Researcher: The target is dynein light chain Tctex-type 1, with this sequence: MDEFQTAEESSFVVDEISNIIKESIESAIGGNAYQHNKVNQWTTNVVEQTLSQLTKLGKPFKYIVTCVIMQKNGAGLHTASSCFWDNATDGSCTVRWENKTMYCIVSAFGLAI

The starting design is a 79-residue minibinder: MKKKKYYLVVRFNDGSEKVSEKSDDYSLILIPLDENGASIAIAIPNPDIPQERSFGLQIDVNGKKYIIQIFLIPEEELQ

Backbone model:
């Protein structure tokens, strides 16, 4: 029996979600240098993989996942994401990832249901 | 009610819209790479049961703001 099944009382667990996001980014784009002709596909792959893995947690949340990928150009990347909702049990998590050639920033917003 | 389709409508700050049918597990929105140099994707779970929820999403990339409004709209209200 997996510990994830017994953790339902902990609704939005940031560390758990952060690790899922990190693994999804690595699976989708890890080991790649930036490629202009692939970045749109990579961006969609990251959000699809992240949403799929978060959904497998079986928690009472609907998840919105955003991903930004940008080539490094020496100027850095400043980004923020926010979601307006009216439920106090909602949560959010942002992971900032980079390699030598690009940034990848993923946010997950848990909308309690 | 079970036969009714709901649509996820995403409205951008420039007035454009993307509409998805509630027949898939999720909706995918891509704001493709442009002169800003960012590729942005959003995955939104399709609702199983409408909660009459609307919410705003704001993504800021190096000072450029992408403001996205997300609505659940029953089929008969879609224009």
């Amino acid at each position: 029996m997996d510990e994830f099944q017994t953790a339902e009382e902990s609704s939005f667990v940031v560390d758990e979600i952060s690790n899922i996001i990190k693994e999804s980014i690595e699976s989708a784009i890890g080991g790649n240098a930036y490629q202009h002709n692939k970045v749109n596909q990579w961006t969609t792959n990251v959000v699809e993989q992240t949403l799929s893995q978060l959904t497998k947690l079986g928690k009472p949340f609907k998840y919105i996942v955003t991903c930004v990928i940008m080539q490094k150009n020496g100027a850095g990347l400043h980004t923020a994401s926010s979601c307006f909702w009216d439920n106090a049990t909602d949560g959010s998590c942002t992971v900032r990832w980079e390699n030598k050639t690009m940034y990848c920033i993923v946010s997950a917003f848990g909308l309690a249901i | 009610m079970k036969k009714k389709k709901y649509y996820l409508v995403v409205r951008f700050n420039d007035g454009s819209e993307k509409v998805s049918e509630k027949s898939d597990d999720y909706s995918l929105i891509l704001i493709p790479l442009d002169e800003n140099g960012a590729s942005i994707a959003i995955a939104i779970p399709n609702p199983d049961i409408p909660q009459e929820r609307s919410f705003g999403l704001q993504i800021d990339v190096n000072g450029k703001k992408y403001i996205i409004q997300i609505f659940l709209i029953p089929e008969e209200e879609l224009q």

How does it sit?

Modeller: Both the structures and the binding changes here are a model's predictions, not measurements. Binder strand 4 pairs with the target strand carrying V65, C67 and I69, while strand 5 pairs with target H78, A80, S82 and F84. Binder A41 and A43 face a target helix running through T43, V47 and L51. Strand 3 lies along that helix, contributing Y26, L28, L30 and L33. This design is the initial template, the best so far, against which a candidate is compared.

Researcher: What happens with A38V/P45D/F55I, on strands 4 and 5?

Modeller: The calculation favors it. Binder A38 only grazes the target, whereas valine packs against target M70. D45 keeps proline's contact with target K62, reaches L51 and hydrogen-bonds to the backbone of Y63. I55 retains target I64 and C83, exchanging L111 for F109. No edit can be credited alone, and all three enter the template.

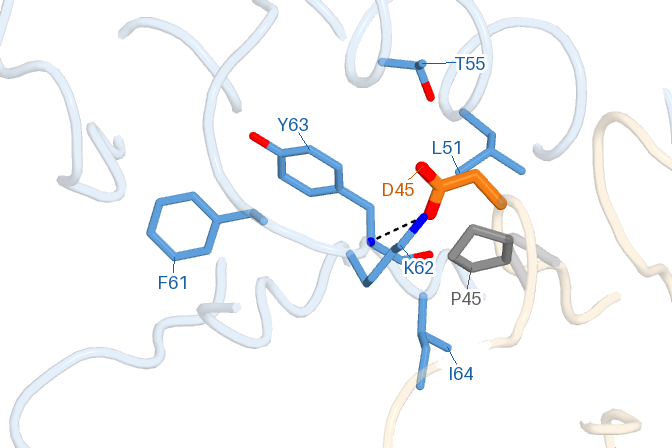
P45D near target L51, K62 and Y63, with the old side chain gray, the new one orange and target residues blue. Here and below, any dashes link polar atoms that lie close in one sampled model; some don't hold up in repeat predictions, and the text doesn't count them.

Researcher: And L30N/A43L/D60E?

Modeller: It is strongly disfavored. On strand 3, N30 replaces leucine's packing on target N40 with hydrogen bonds to N40, T43 and T44. L43 reaches beyond target V47 to E48 and L51, while E60 keeps the same backbone pairing. Binder Y26 and L28 lose helix contacts, so the larger residue at 43 may be crowding them away.

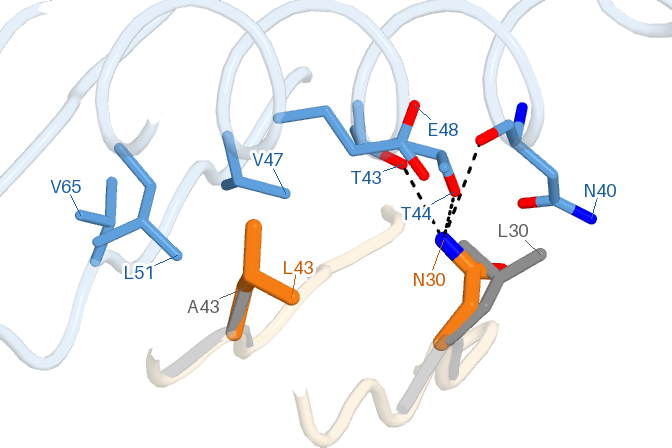
A43L and L30N with target N40, T43, T44, V47, E48 and L51.

Researcher: What does A43Y do by itself?

Modeller: It is predicted to destabilize the complex greatly. Alanine packs on target V47 and pairs with the V65 backbone. Tyrosine loses both, touching L51 instead, and binder Y26 and L28 again give up helix contacts. The ring appears too large for the space between the paired strand and the helix.

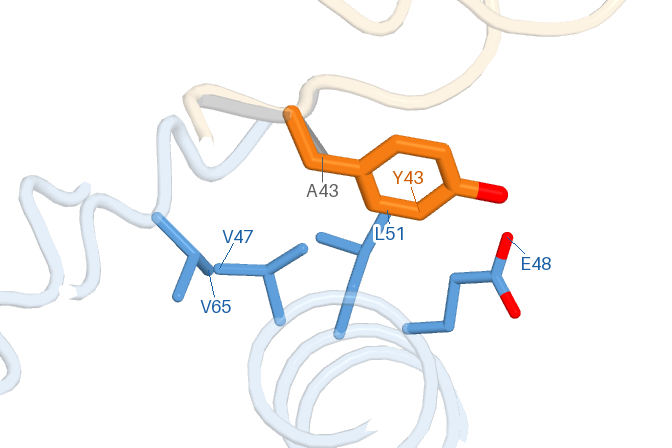
A43Y with target V47, E48, L51 and V65.

Researcher: How does L33K/A43S/L57F fare?

Modeller: The calculation disfavors it. K33 preserves leucine's contacts with target H36 and V39 and adds packing on N40. S43 keeps alanine's contacts and hydrogen-bonds to the V47 backbone. On strand 5, F57 leaves target T66 for V68 and T79. Polar groups in nonpolar surroundings or the shifted packing could be responsible, but these edits cannot be separated.

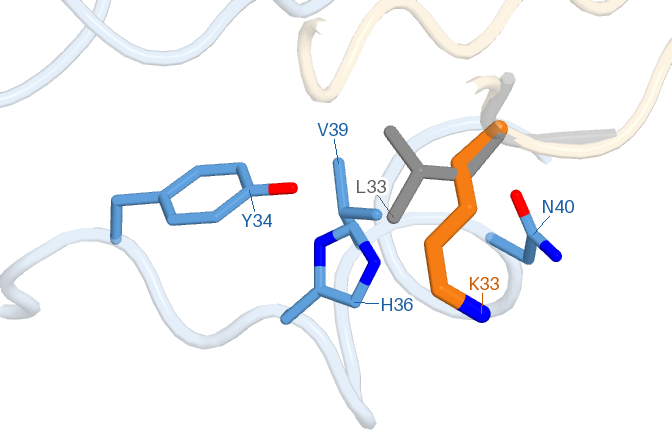
L33K with target Y34, H36, V39 and N40.

Researcher: What about L30A/N36I/D45N?

Modeller: The prediction is essentially unchanged, so the template stays. A30 gives up packing on target N40, and loop residue 36 goes from marginal contact to nothing steady. N45 retains target L51, K62 and Y63 and adds hydrogen bonds to T55 and the Y63 backbone. Gains may offset losses, but a negative charge at 45 seems dispensable.

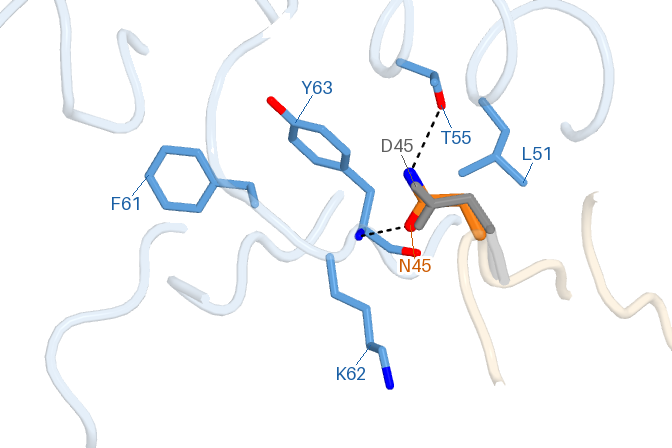
D45N with target L51, T55, K62 and Y63.

Researcher: And A43P/I49K/Q58E?

Modeller: That is heavily disfavored. Proline has no amide hydrogen to donate, and P43 loses the pairing with target V65, moving from V47 to L51 and Y63. In the following loop, K49 drops isoleucine's contact with target K62. E58 keeps its backbone pairing. The interrupted strand is a plausible cause, though it is not isolated.

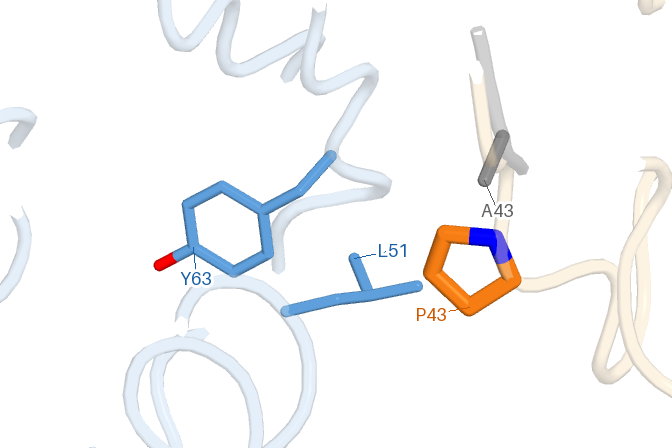
A43P with target L51 and Y63, the old binder overlaid on the new pose.

Researcher: How does V38L/N46E/I70L compare?

Modeller: A large destabilization is predicted. L38 packs on target M70 as valine does, and position 70, on strand 6, remains peripheral. In the loop, E46 loses asparagine's backbone hydrogen bond to target K62. The salt bridge between binder D48 and K62 also goes, as do some L28 contacts. Disturbing this loop may contribute.

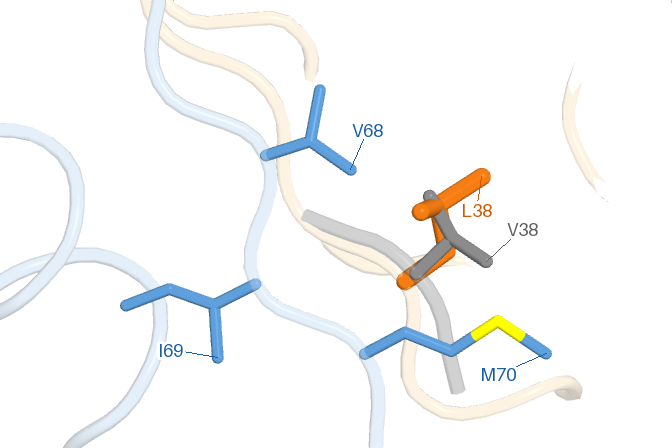
V38L with target V68, I69 and M70.

Researcher: What is the effect of I42A, in strand 4?

Modeller: It is disfavored. Isoleucine packs on target T66, which alanine scarcely reaches. Neighboring side chains in a strand point opposite ways, so 42 faces away from the helix that confines 43. This side appears to need more bulk, and isoleucine's branching also suits a strand.

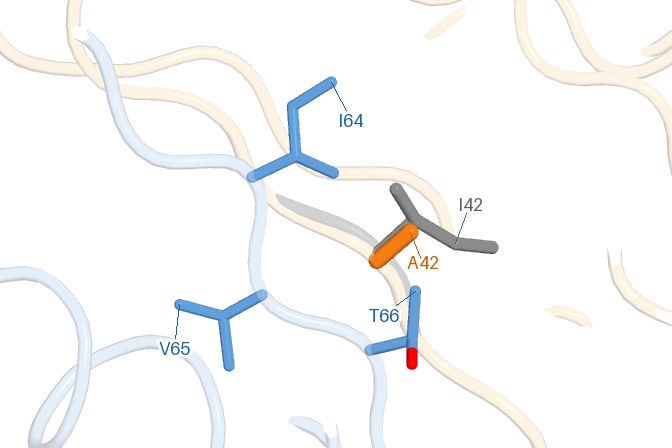
I42A with target I64, V65 and T66.

Researcher: And P32F, in strand 3?

Modeller: The complex is predicted to be less stable. Proline only brushes target N40, while phenylalanine packs on H36, V39 and N40. However, binder L33 loses H36, and L28 loses V47 and E48. The ring seems to gain its contacts at its neighbors' expense.

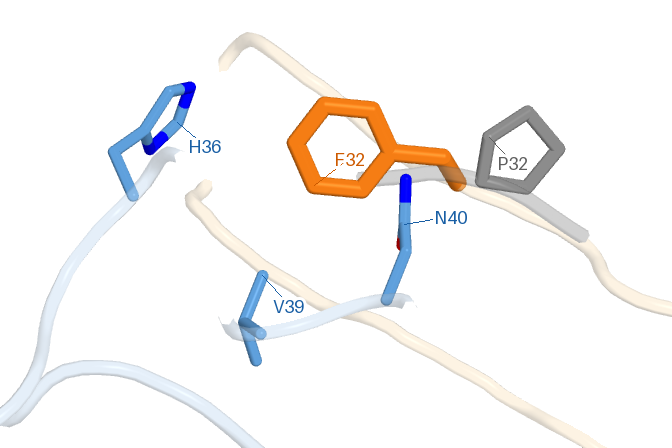
P32F with target H36, V39 and N40.

Researcher: What about D45E?

Modeller: The calculation is about neutral, and the template keeps aspartate. Glutamate holds on to target L51 and reaches T55, but loses K62 and the hydrogen bond to Y63. Those particular contacts therefore seem replaceable.

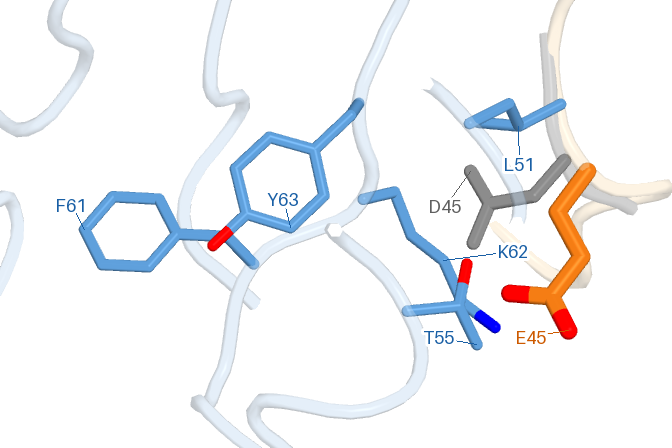
D45E with target L51, T55, K62 and Y63.

Researcher: How does P32L do?

Modeller: It is disfavored by the calculation. Leucine packs more fully on target N40 than proline does, but binder L28 loses T44, V47 and E48. As with phenylalanine, added bulk here may shift strand 3 along the helix.

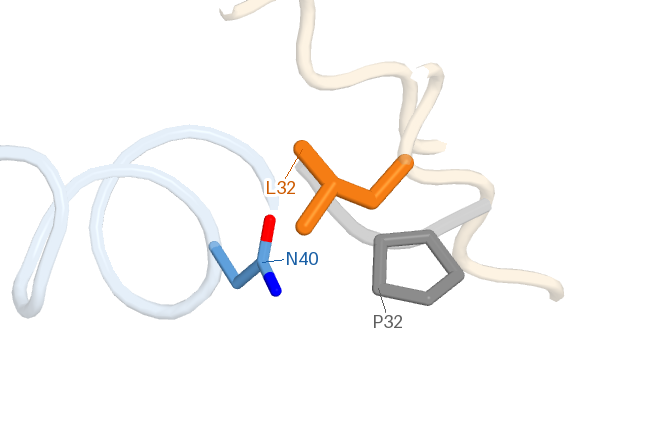
P32L with target N40.

Researcher: And V38E/I42M/L57V?

Modeller: It is strongly disfavored, and the model cannot place the binder reliably, so the new contacts are unknown. The edits put a charge where valine meets target M70 and reshape two side chains that pack on T66. Any of them could be responsible.

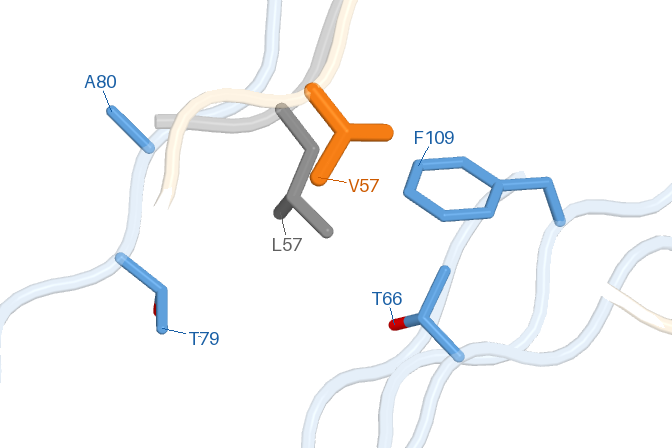
L57V with target T66, T79, A80 and F109.

Researcher: What does P32G do?

Modeller: It is predicted to stabilize the complex, and it joins the template. Glycine, like proline, hardly meets target N40. The changes lie elsewhere: binder A43 gains target L51, D45 packs on Y63 and I49 reaches W85, although some contacts go, including the D48 salt bridge and L28's contact with V47. Glycine may free the backbone to settle without adding the bulk of leucine or phenylalanine.

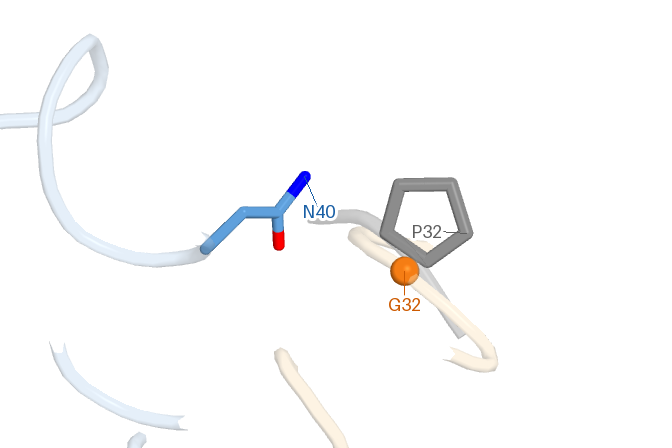
P32G with target N40.

Researcher: And N46D, in the loop after strand 4?

Modeller: The calculation disfavors it sharply. Asparagine barely reaches target K62 in this template, while aspartate makes a backbone hydrogen bond to it, and binder R53 loses its packing on target W85. Those changes do not explain so large an effect. Since N46E also appears in a strongly disfavored candidate, another negative charge near binder D45 and D48 may unsettle the loop.

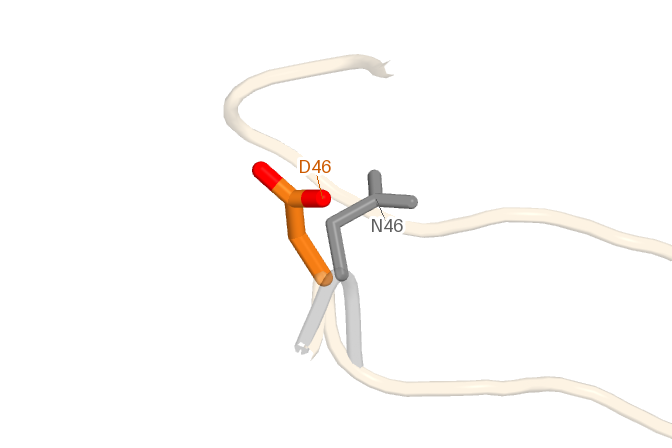
N46D, with no target residue near enough to be drawn.

Researcher: How does A43Y/L57Q/Q58E fare?

Modeller: It is predicted to be far less stable. Y43 keeps alanine's contacts this time and adds target E48, but binder Y26 loses both E48 and L51. Q57 trades packing on target T66, C83 and F109 for hydrogen bonds to T66 and S107, and E58 pairs with A80 instead of S82. Crowding at 43 and lost hydrophobic packing at 57 could both matter.

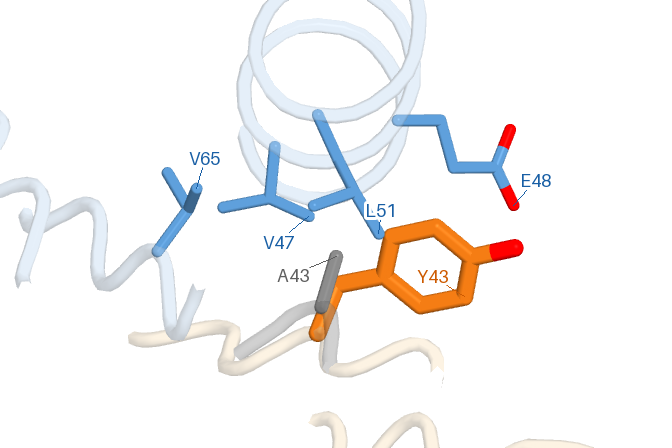
A43Y with target V47, E48, L51 and V65.

Researcher: What about I40V/I42V/A43Y?

Modeller: This is heavily disfavored too. V40 still packs on target V68, but V42 largely loses T66. Y43 again reaches target E48, while binder Y26 and L28 lose it. Shortening the neighbors does not appear to make room for tyrosine, which fits their pointing the other way.

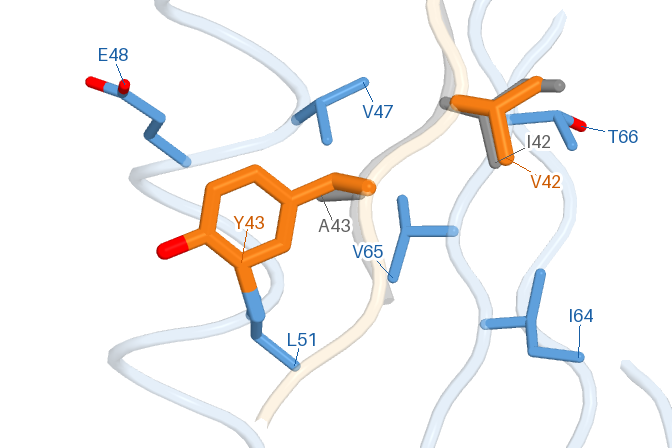
A43Y and I42V with target V47, E48, L51, I64, V65 and T66.

Researcher: Which design is best overall?

Modeller: The one carrying P32G/A38V/P45D/F55I, which is strongly favored over the start and has a confidently predicted interface. Its sequence is: MKKKKYYLVVRFNDGSEKVSEKSDDYSLILIGLDENGVSIAIAIDNPDIPQERSIGLQIDVNGKKYIIQIFLIPEEELQ

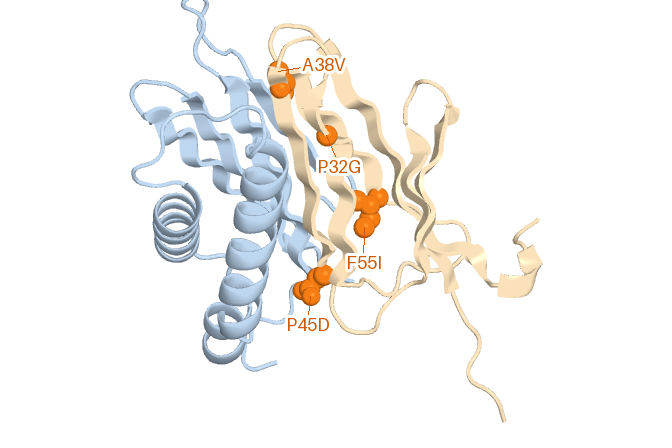
The final complex, with the target pale blue, the binder pale orange and side chains that differ from the start as orange spheres.

Researcher: What does this target want from a binder?

Modeller: The predictions favor uninterrupted backbone pairing on both sides: binder 39, 41, 43 and 45 with target I69, C67, V65 and Y63, and binder 56 to 62 with target F84 through H78. They favor alanine at 43, facing target V47 and L51, with Y26 and L28 resting on the same helix. On the sheet, the favored design uses medium-sized hydrophobic residues: V38 on target M70, I42 on T66, I55 on I64, and L57 on T66, C83 and F109. Of these, only 42 is varied alone.

Glycine is favored at 32, and 45 appears to accept aspartate, glutamate or asparagine. The predictions argue against bulk at 32 or 43, alanine at 42, negative charge at 46 and, less directly, proline at 43. Extra contacts from one side chain seem to be a poor trade when they displace its neighbors.